User: What chemical problem does this site pose for a binder?

Model: The target, a sulfatase-modifying factor enzyme domain-containing protein from the unclassified Parcubacteria group, presents a helical face and neighbouring loops rich in aromatic and other nonpolar side chains, with charges around the edges. A binder must cover the greasy surface while accommodating those charges. Every structure and outcome here is computed, with no experiment behind it.

User: The target sequence is: MGREVRLVPADWEHPRDEHGKYKPLFNDDYVTVAWEWMHEAKLWSEQKHPEQDSKYNFYWEWSDMPPEENLYRPAWIEDNRTHFQMYETTSEGTPISPVMETKEELAHWLADNNANAFGGMTATYEEWLTTIERGWAVSLVGEAGKGLVSGVEGMRKIES

The starting design, a 63-residue minibinder, is: DDDIYEEILELIEEILDVLEKIFDDDEGKADTEFDWERLRKLFEELYIKIREERKRKRRERRR

Here is the predicted structure of the unmutated complex.
């Protein structure tokens, strides 16, 4: 799993399932994804879709099902996306940190609390901060003389 | 047959109308809550109809 910082509202609470576990969410907002799906279905019906294939008369015969609200983040007002939270991701994600007001507070929290960079590995404040400034890190990278390290730890090399 | 496809397209149009209203809503929270409730119901109906259409289409190919 990689790491990804997400911009969230100050009062954001990531949803949990009936067992109290975080439900994985895409970082795409539901309203935009829903609109795009519906708009593409209309284009298909008009024979104007970029991927138009005469084998399929209708978009839903070719595409996945319409997006489900519970797989996507809410459509927040952009002015309210003022806070930072670290997520562990493949394509969907779950949070590994609280919601923090600043990038620096988030990096400090992640370092001070030995947050999992990958597979039980941890990272320094500077490695977390560089990851947050970039926006994401992969799960593992190769480092000369060390083998595999977490992608967050690999950020220390970017500054040299 | 063609009737279910038209029903699905009509639902898509209704959903687009609601989504455009939500996109444009900078001001009315009460209207937003009603629009979200309606959106969820429309999506539920759409999902059912597409699933049924896919199941029927699969049976037709086997014949």
């Amino acid at each position: 799993m990689g790491r990804e910082v997400r911009l969230v509202p100050a009062d954001w609470e990531h949803p949990r399932d009936e067992h109290g576990k975080y439900k994985p969410l895409f970082n795409d907002d539901y309203v935009t994804v829903a609109w795009e799906w519906m708009h593409e279905a209309k284009l298909w019906s008009e024979q104007k879709h970029p991927e138009q294939d005469s084998k399929y008369n209708f978009y839903w015969e070719w595409s996945d099902m319409p997006p489900e609200e519970n797989l996507y983040r809410p459509a927040w007002i952009e002015d309210n996306r003022t806070h930072f939270q670290m997520y562990e991701t493949t394509s969907e994600g779950t949070p590994i940190s609280p919601v923090m007001e600043t990038k620096e507070e988030l990096a400090h929290w992640l370092a001070d609390n030995n947050a999992n960079a990958f597979g039980g590995m941890t990272a320094t404040y500077e490695e977390w901060l560089t990851t947050i400034e970039r926006g994401w890190a992969v799960s593992l990278v190769g480092e000369a003389g060390k083998g595999l390290v977490s992608g967050v730890e690999g950020m220390r090399k970017i500054e040299s | 047959d063609d009737d279910i496809y038209e029903e699905i397209l009509e639902l898509i149009e209704e959903i687009l109308d609601v989504l455009e209203k939500i996109f444009d809503d900078d001001e009315g929270k009460a209207d937003t809550e009603f629009d979200w409730e309606r959106l969820r119901k429309l999506f539920e109906e759409l999902y059912i109809k597409i699933r049924e259409e896919r199941k029927r289409k699969r049976r037709e190919r086997r014949r």

How do they meet?

Model: The binder's first helix runs along the target's Val31, Trp35, Met38, Lys42 and Trp60. Its second reaches the target's Tyr30, Met65 and Pro66, and pairs charges with Glu61 and Glu69. Each step is compared with the working design, the best so far.

User: Should I worry about what L16V does to binding?

Model: Yes, binding is predicted to worsen. The binder's Leu16, in the first helix, rests against the target's Met38 and Lys42. The variant has no reliable pose, but valine is shorter and less suited to helices, and either could matter.

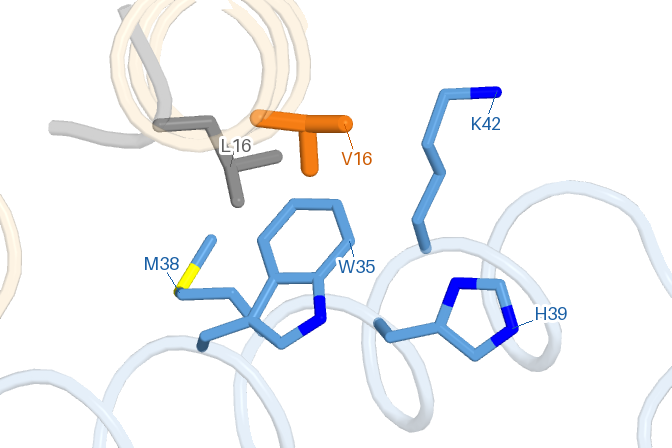
L16V beside the target's Trp35, Met38, His39 and Lys42, with the old side chain gray, the new one orange and target residues blue. Throughout, dashed lines are the polar contacts of just the one model drawn; a bond that most other predictions lack is treated as absent in the text.

User: Evaluate the effect of L16K on affinity.

Model: Predicted affinity decreases, again without a trustworthy pose. Lysine has the reach that valine lacks, but would bring a positive charge near the target's Met38 and Lys42. Together, these steps suggest the position needs both length and nonpolar character.

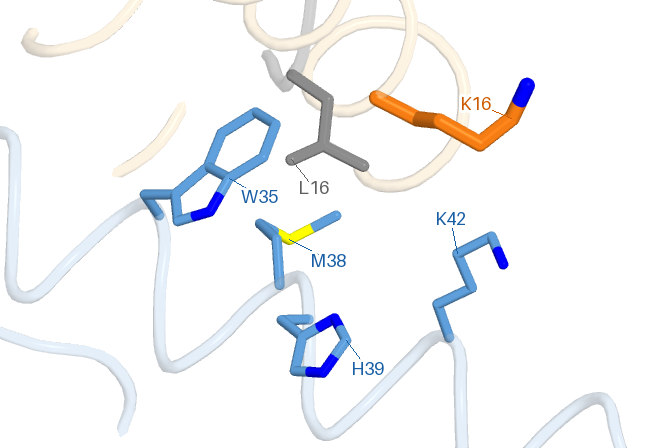
L16K with the target's Trp35, Met38, His39 and Lys42.

User: True or false: L19F+L46K would boost affinity.

Model: False; modelled affinity goes down. The binder's Leu19 sits against the target's Val31, Ala34 and Trp35, while Leu46, on the second helix, covers Met38 and Pro66. No dependable pose emerges. Crowding by phenylalanine or burial of lysine's charge could be responsible.

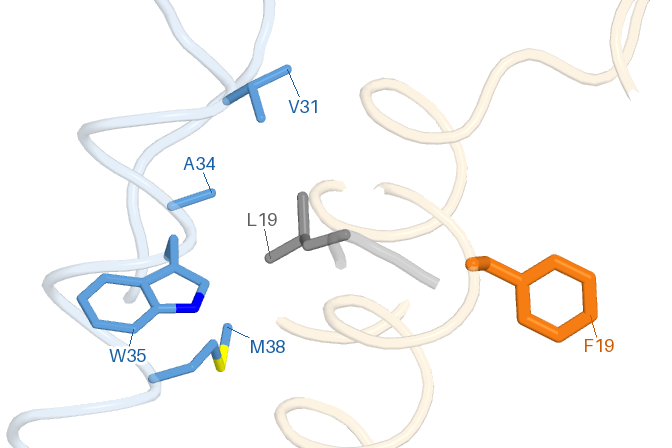
L19F, laid onto the earlier design's pose, with the target's Val31, Ala34, Trp35 and Met38.

User: Predict the outcome of E6R+E13D on complex formation.

Model: Complex formation is predicted to be favoured, and both mutations enter the working design. Binder position 6 has no lasting target contact either way. At 13, the shorter aspartate keeps glutamate's salt bridge to the target's Lys42 but no longer packs against it. These contacts don't explain the gain, and neither mutation can be credited alone.

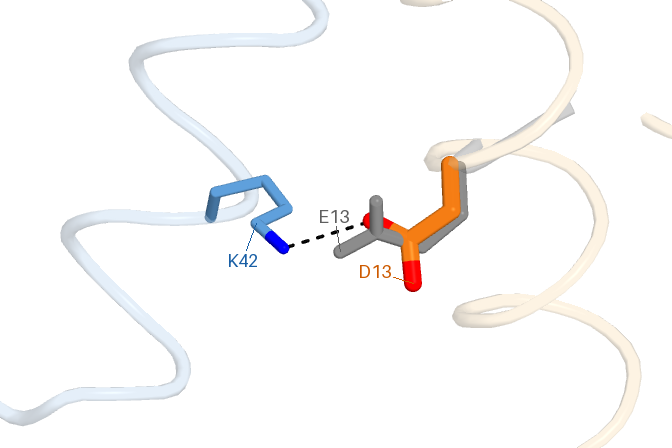
E13D with the target's Lys42.

User: What is the expected affinity change for L19W?

Model: A decrease. Tryptophan at binder position 19 still touches the target's Val31 and Trp35 but loses Ala34. Contacts shift elsewhere too, with the binder's Trp36 leaving Tyr30 and Leu46 leaving Pro66. The large ring probably fits poorly where leucine nestles against a small alanine.

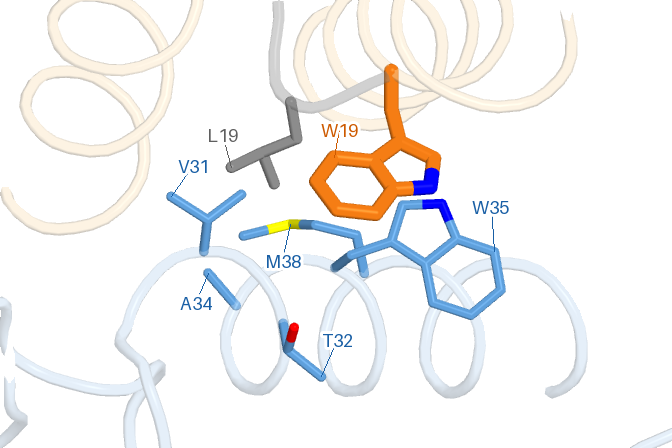
L19W with the target's Val31, Ala34, Trp35 and Met38.

User: Does I15F+L19P+Y47L confer improved recognition of the target?

Model: No, predicted recognition worsens sharply, with no credible pose. The binder's Ile15 had touched the target's Met38, and its Tyr47 had lain across Met65, Pro66 and Glu68, hydrogen bonding to the last. Proline in place of Leu19 probably disrupts the first helix, though its effect isn't isolated.

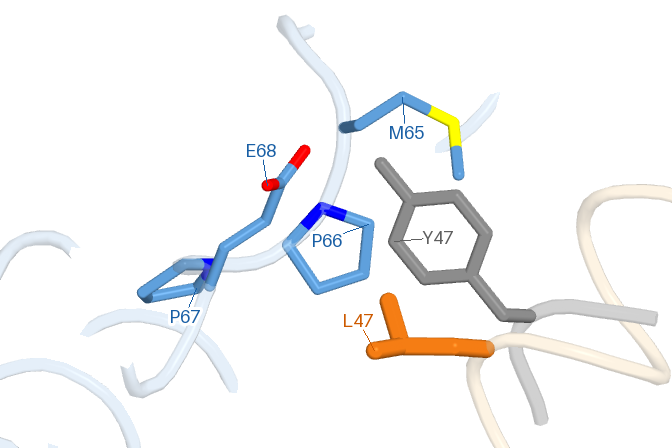
Y47L with the target's Met65, Pro66, Pro67 and Glu68.

User: Should R51H worry me?

Model: Yes, binding is predicted to weaken. At this second-helix position, arginine and histidine both only graze the target's Met65. The binder's distant Trp36 loses contact with the target's Tyr30, but the local contacts offer no clear explanation.

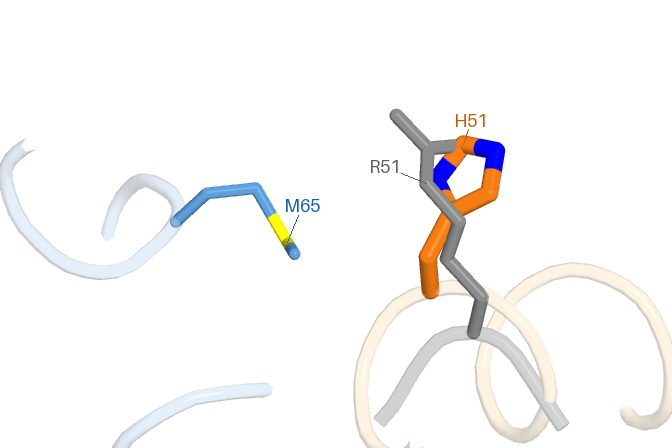
R51H with the target's Met65.

User: Evaluate the effect of R40M+E53Y on affinity.

Model: Computed affinity falls steeply. The binder's Met40 touches the target's Tyr30 and Glu69 but cannot keep arginine's salt bridge to Glu69. Tyr53 removes an acid from beside the target's Glu61, hydrogen bonds to Asn57 and rests on Phe58. Elsewhere, the binder's Leu9 loses Trp60 and Leu46 loses Pro66. The new contacts apparently don't compensate, and the missing salt bridge is one plausible cause.

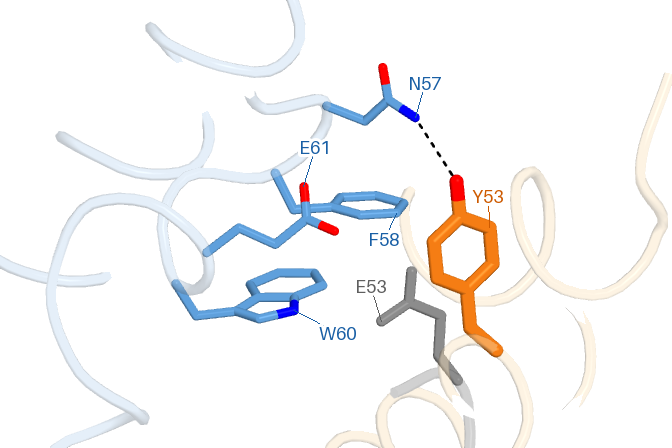
E53Y with the target's Asn57, Phe58, Trp60 and Glu61.

User: True or false: K57R would raise affinity.

Model: False; predicted affinity drops. The binder's Lys57, late in the second helix, forms a salt bridge with the target's Glu61. Arginine keeps it and adds packing against the same residue, so the contacts don't account for the decline.

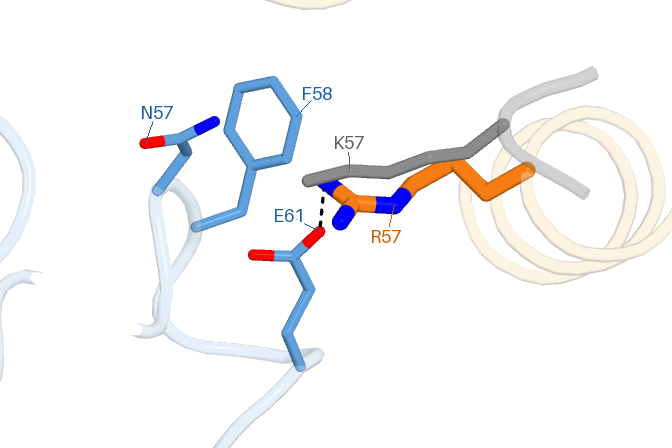
K57R with the target's Asn57, Phe58 and Glu61.

User: Predict how F23L affects complex formation.

Model: It is predicted to be strongly favoured, and the working design takes up the mutation. In the working design, Phe23 at the end of the first helix reached only the target's Val31. Leucine reaches Trp35 as well, and the binder's Glu20 also settles against Trp35. The smaller side chain may let this end seat better, outweighing the loss of the binder's Tyr47 hydrogen bond to Glu68.

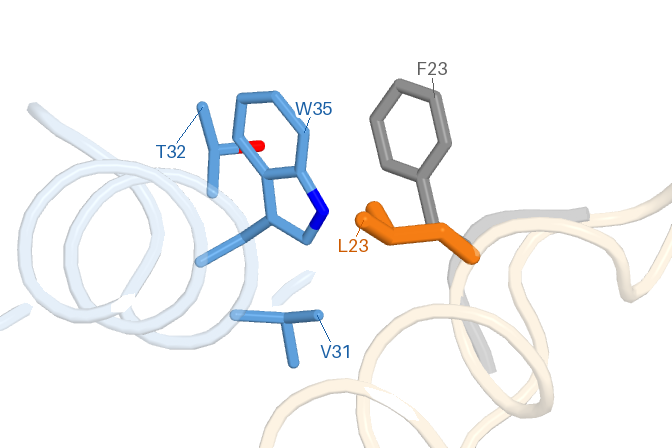
F23L with the target's Val31, Thr32 and Trp35.

User: What affinity change is expected for R54K+K57R?

Model: None to speak of, so neither is kept. The binder's Arg54 hydrogen bonds to the backbone of the target's Trp60 and lies against Met65, whereas lysine only brushes them. Arg57 retains the Glu61 salt bridge and adds packing on the target's Asn57 and Phe58. Gains and losses may cancel.

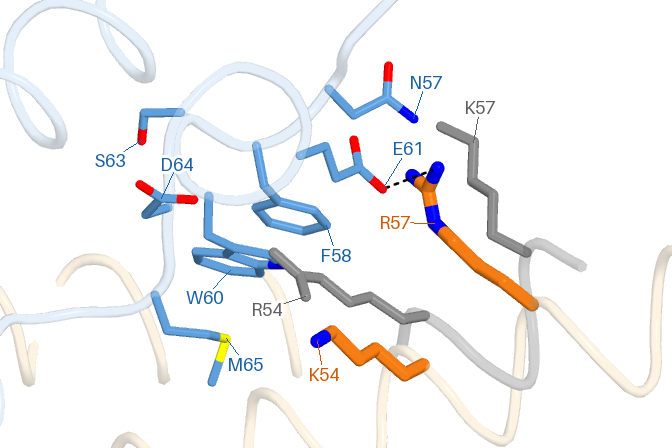
R54K+K57R with the target's Asn57, Phe58, Trp60, Glu61 and Met65.

User: Does I8L+K29I+R54Y improve recognition?

Model: No; modelled recognition is about the same, and the working design stands. The binder's Leu8 adds the target's Phe58 to isoleucine's Trp60 contact. Position 29, in the binder's loop, stays clear of the target, and Tyr54 gives up arginine's contacts. The backbone hydrogen bond to Trp60 therefore seems dispensable in this combination.

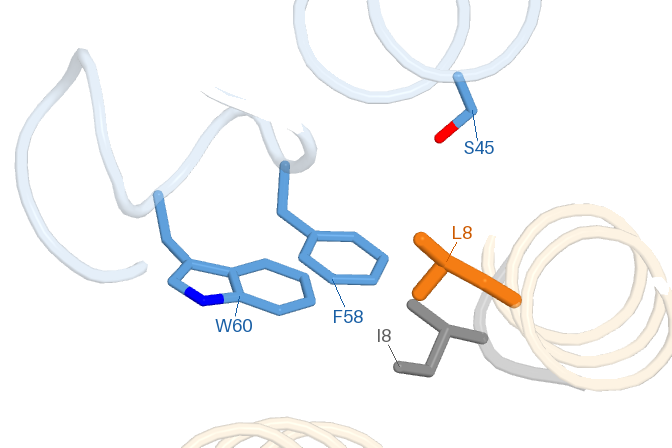
I8L, with the old binder laid onto the new pose, beside the target's Ser45, Phe58 and Trp60.

User: Is I15K+L23I+F43R cause for worry?

Model: Yes, binding is predicted to be far worse, and no reliable pose remains. The binder's Ile15 and Phe43 both covered the target's Met38, with Phe43 also meeting Tyr30 and Pro66. Charges on this nonpolar patch are probably costly, although isoleucine could also disturb the fit that the binder's Leu23 had against Val31 and Trp35.

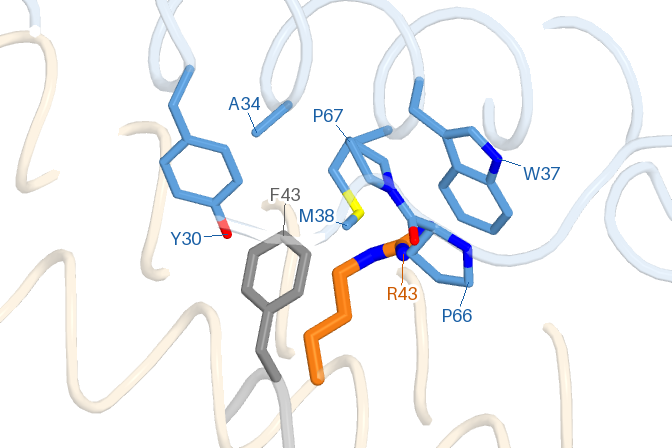
F43R, laid onto the earlier design's pose, with the target's Tyr30, Ala34, Met38 and Pro66.

User: Evaluate the effect of E53N on affinity.

Model: There is no discernible predicted effect, and it isn't kept. The binder's Glu53 hydrogen bonds to the target's Trp60 but sits near the like-charged Glu61. Asparagine gives up both, only skimming Phe58 and Glu61, so relief of repulsion may offset the lost bond.

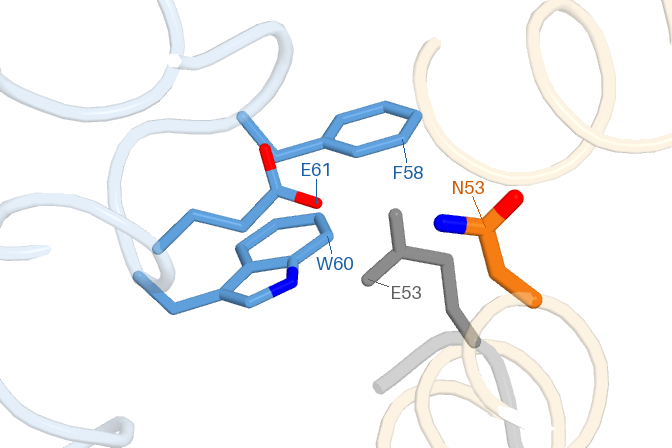
E53N with the target's Phe58, Trp60 and Glu61.

User: True or false: Y5V+E20V would boost affinity.

Model: False; computed affinity stays level, and the working design is unchanged. The binder's Val5 keeps tyrosine's contact with the target's Phe58 and adds Trp60. Val20 hardly reaches the target's Trp35, which glutamate both packed against and hydrogen bonded to. Neither original side chain looks essential, though the mutations could offset each other.

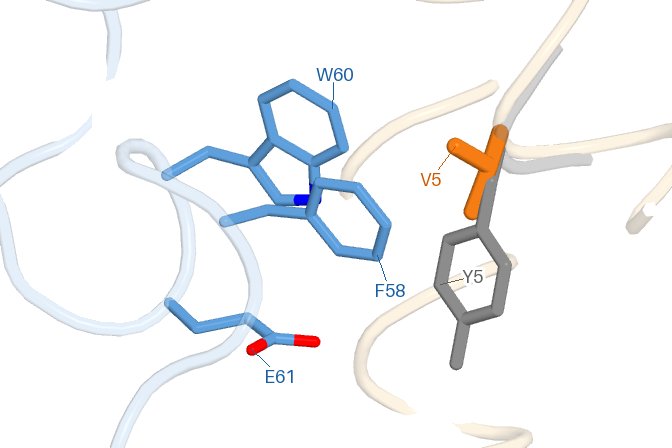
Y5V with the target's Phe58, Trp60 and Glu61.

User: Predict the outcome of D13Y+L23F+K57N on complex formation.

Model: It is predicted to be strongly disfavoured. The binder's Tyr13 packs on the target's Lys42 without aspartate's salt bridge, and Asn57 of the binder reduces the Glu61 salt bridge to a hydrogen bond. Phe23 touches the target's Val31 and Trp35, but the binder's Glu20 loses its hold on Trp35. That fits the earlier preference for leucine at 23, though the lost charge pairs may also contribute.

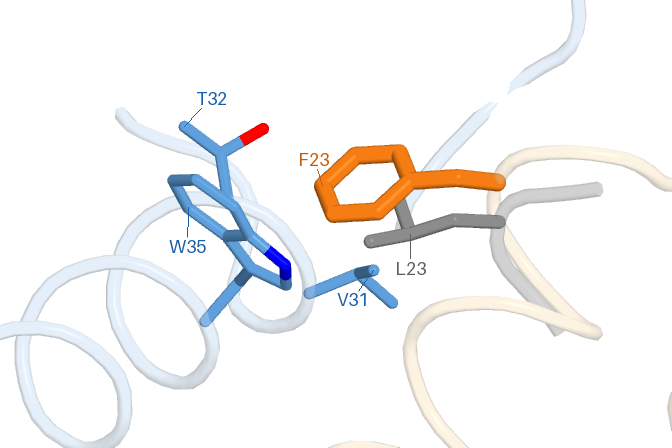
L23F with the target's Val31, Thr32 and Trp35.

User: What is the expected affinity change for L9M+F43L+I50L?

Model: An increase, and all three join the working design. The binder's flexible Met9 keeps leucine's contacts with the target's Ser45 and Trp60 and extends to Lys42. Leu43 retains Tyr30 but releases Met38 and Pro66, while Leu50 covers Trp60, Met65 and Pro66 as isoleucine did. The binder's Leu16 also gains His39. This nonpolar repacking may improve the overall fit, but no single mutation earns the credit.

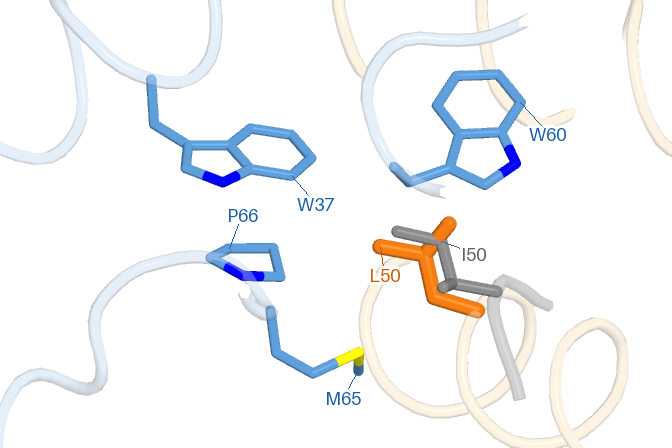
I50L with the target's Trp37, Trp60, Met65 and Pro66.

User: Does Y47F confer improved recognition?

Model: No; predicted recognition is essentially unaffected, so tyrosine stays. Either ring at binder position 47 lies on the target's Met65, Pro66 and Glu68. The hydrogen bond to Glu68 was already gone, which suggests the hydroxyl adds little.

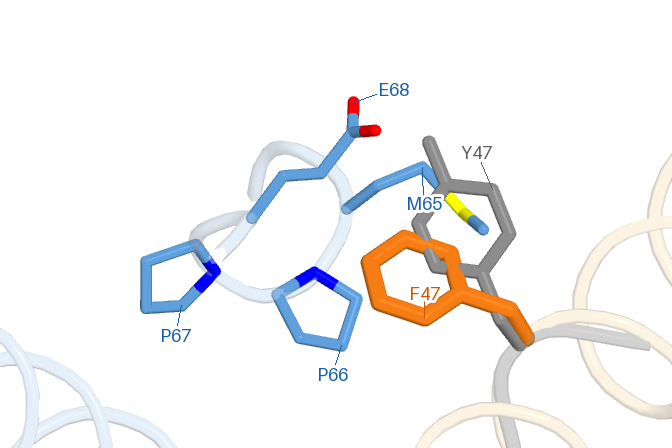
Y47F with the target's Met65, Pro66, Pro67 and Glu68.

User: Which design comes out best overall?

Model: The one carrying E6R+L9M+E13D+F23L+F43L+I50L, with a confidently modelled interface and far better predicted binding than the start.

Its sequence is: DDDIYREIMELIDEILDVLEKILDDDEGKADTEFDWERLRKLLEELYIKLREERKRKRRERRR

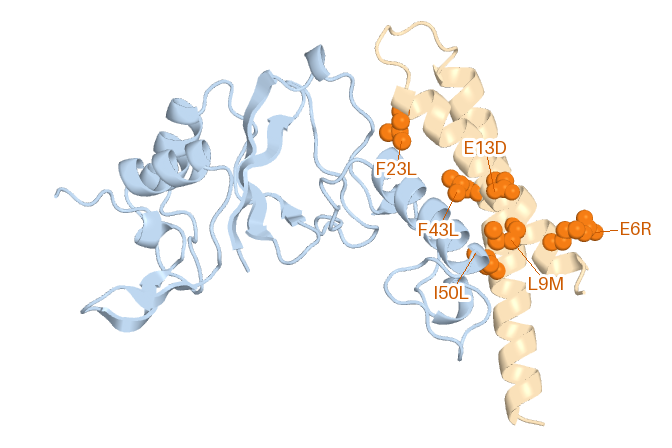
The final complex, with the target pale blue, the binder pale orange and side chains that differ from the start as orange spheres.

User: So what does this target want from a binder?

Model: The predictions favour a nonpolar face of mostly medium-sized side chains. On the binder's first helix, Leu16, Leu19 and Leu23 cover the target's stretch from Val31 to Lys42, and leucine is preferred to each alternative tried alone there. The binder's Ile12 and Ile15 meet Met38, and Met9 reaches Trp60. On the second helix, Trp36 and Leu43 cover the target's Tyr30, Leu46 meets Met38, and Leu50 and an aromatic ring at 47 lie over Met65 and Pro66.

Around that core, the predictions favour keeping the binder's Asp13, Arg40 and Lys57 opposite the target's Lys42, Glu69 and Glu61, although those charges were only removed alongside other mutations. Binder positions 5, 8, 20, 53 and 54 appear more tolerant.

The things to avoid are shortening or charging position 16, bulky rings at 19 or 23 and, on the evidence of combined mutations, a helix-breaking proline or charges at 15, 43 and 46.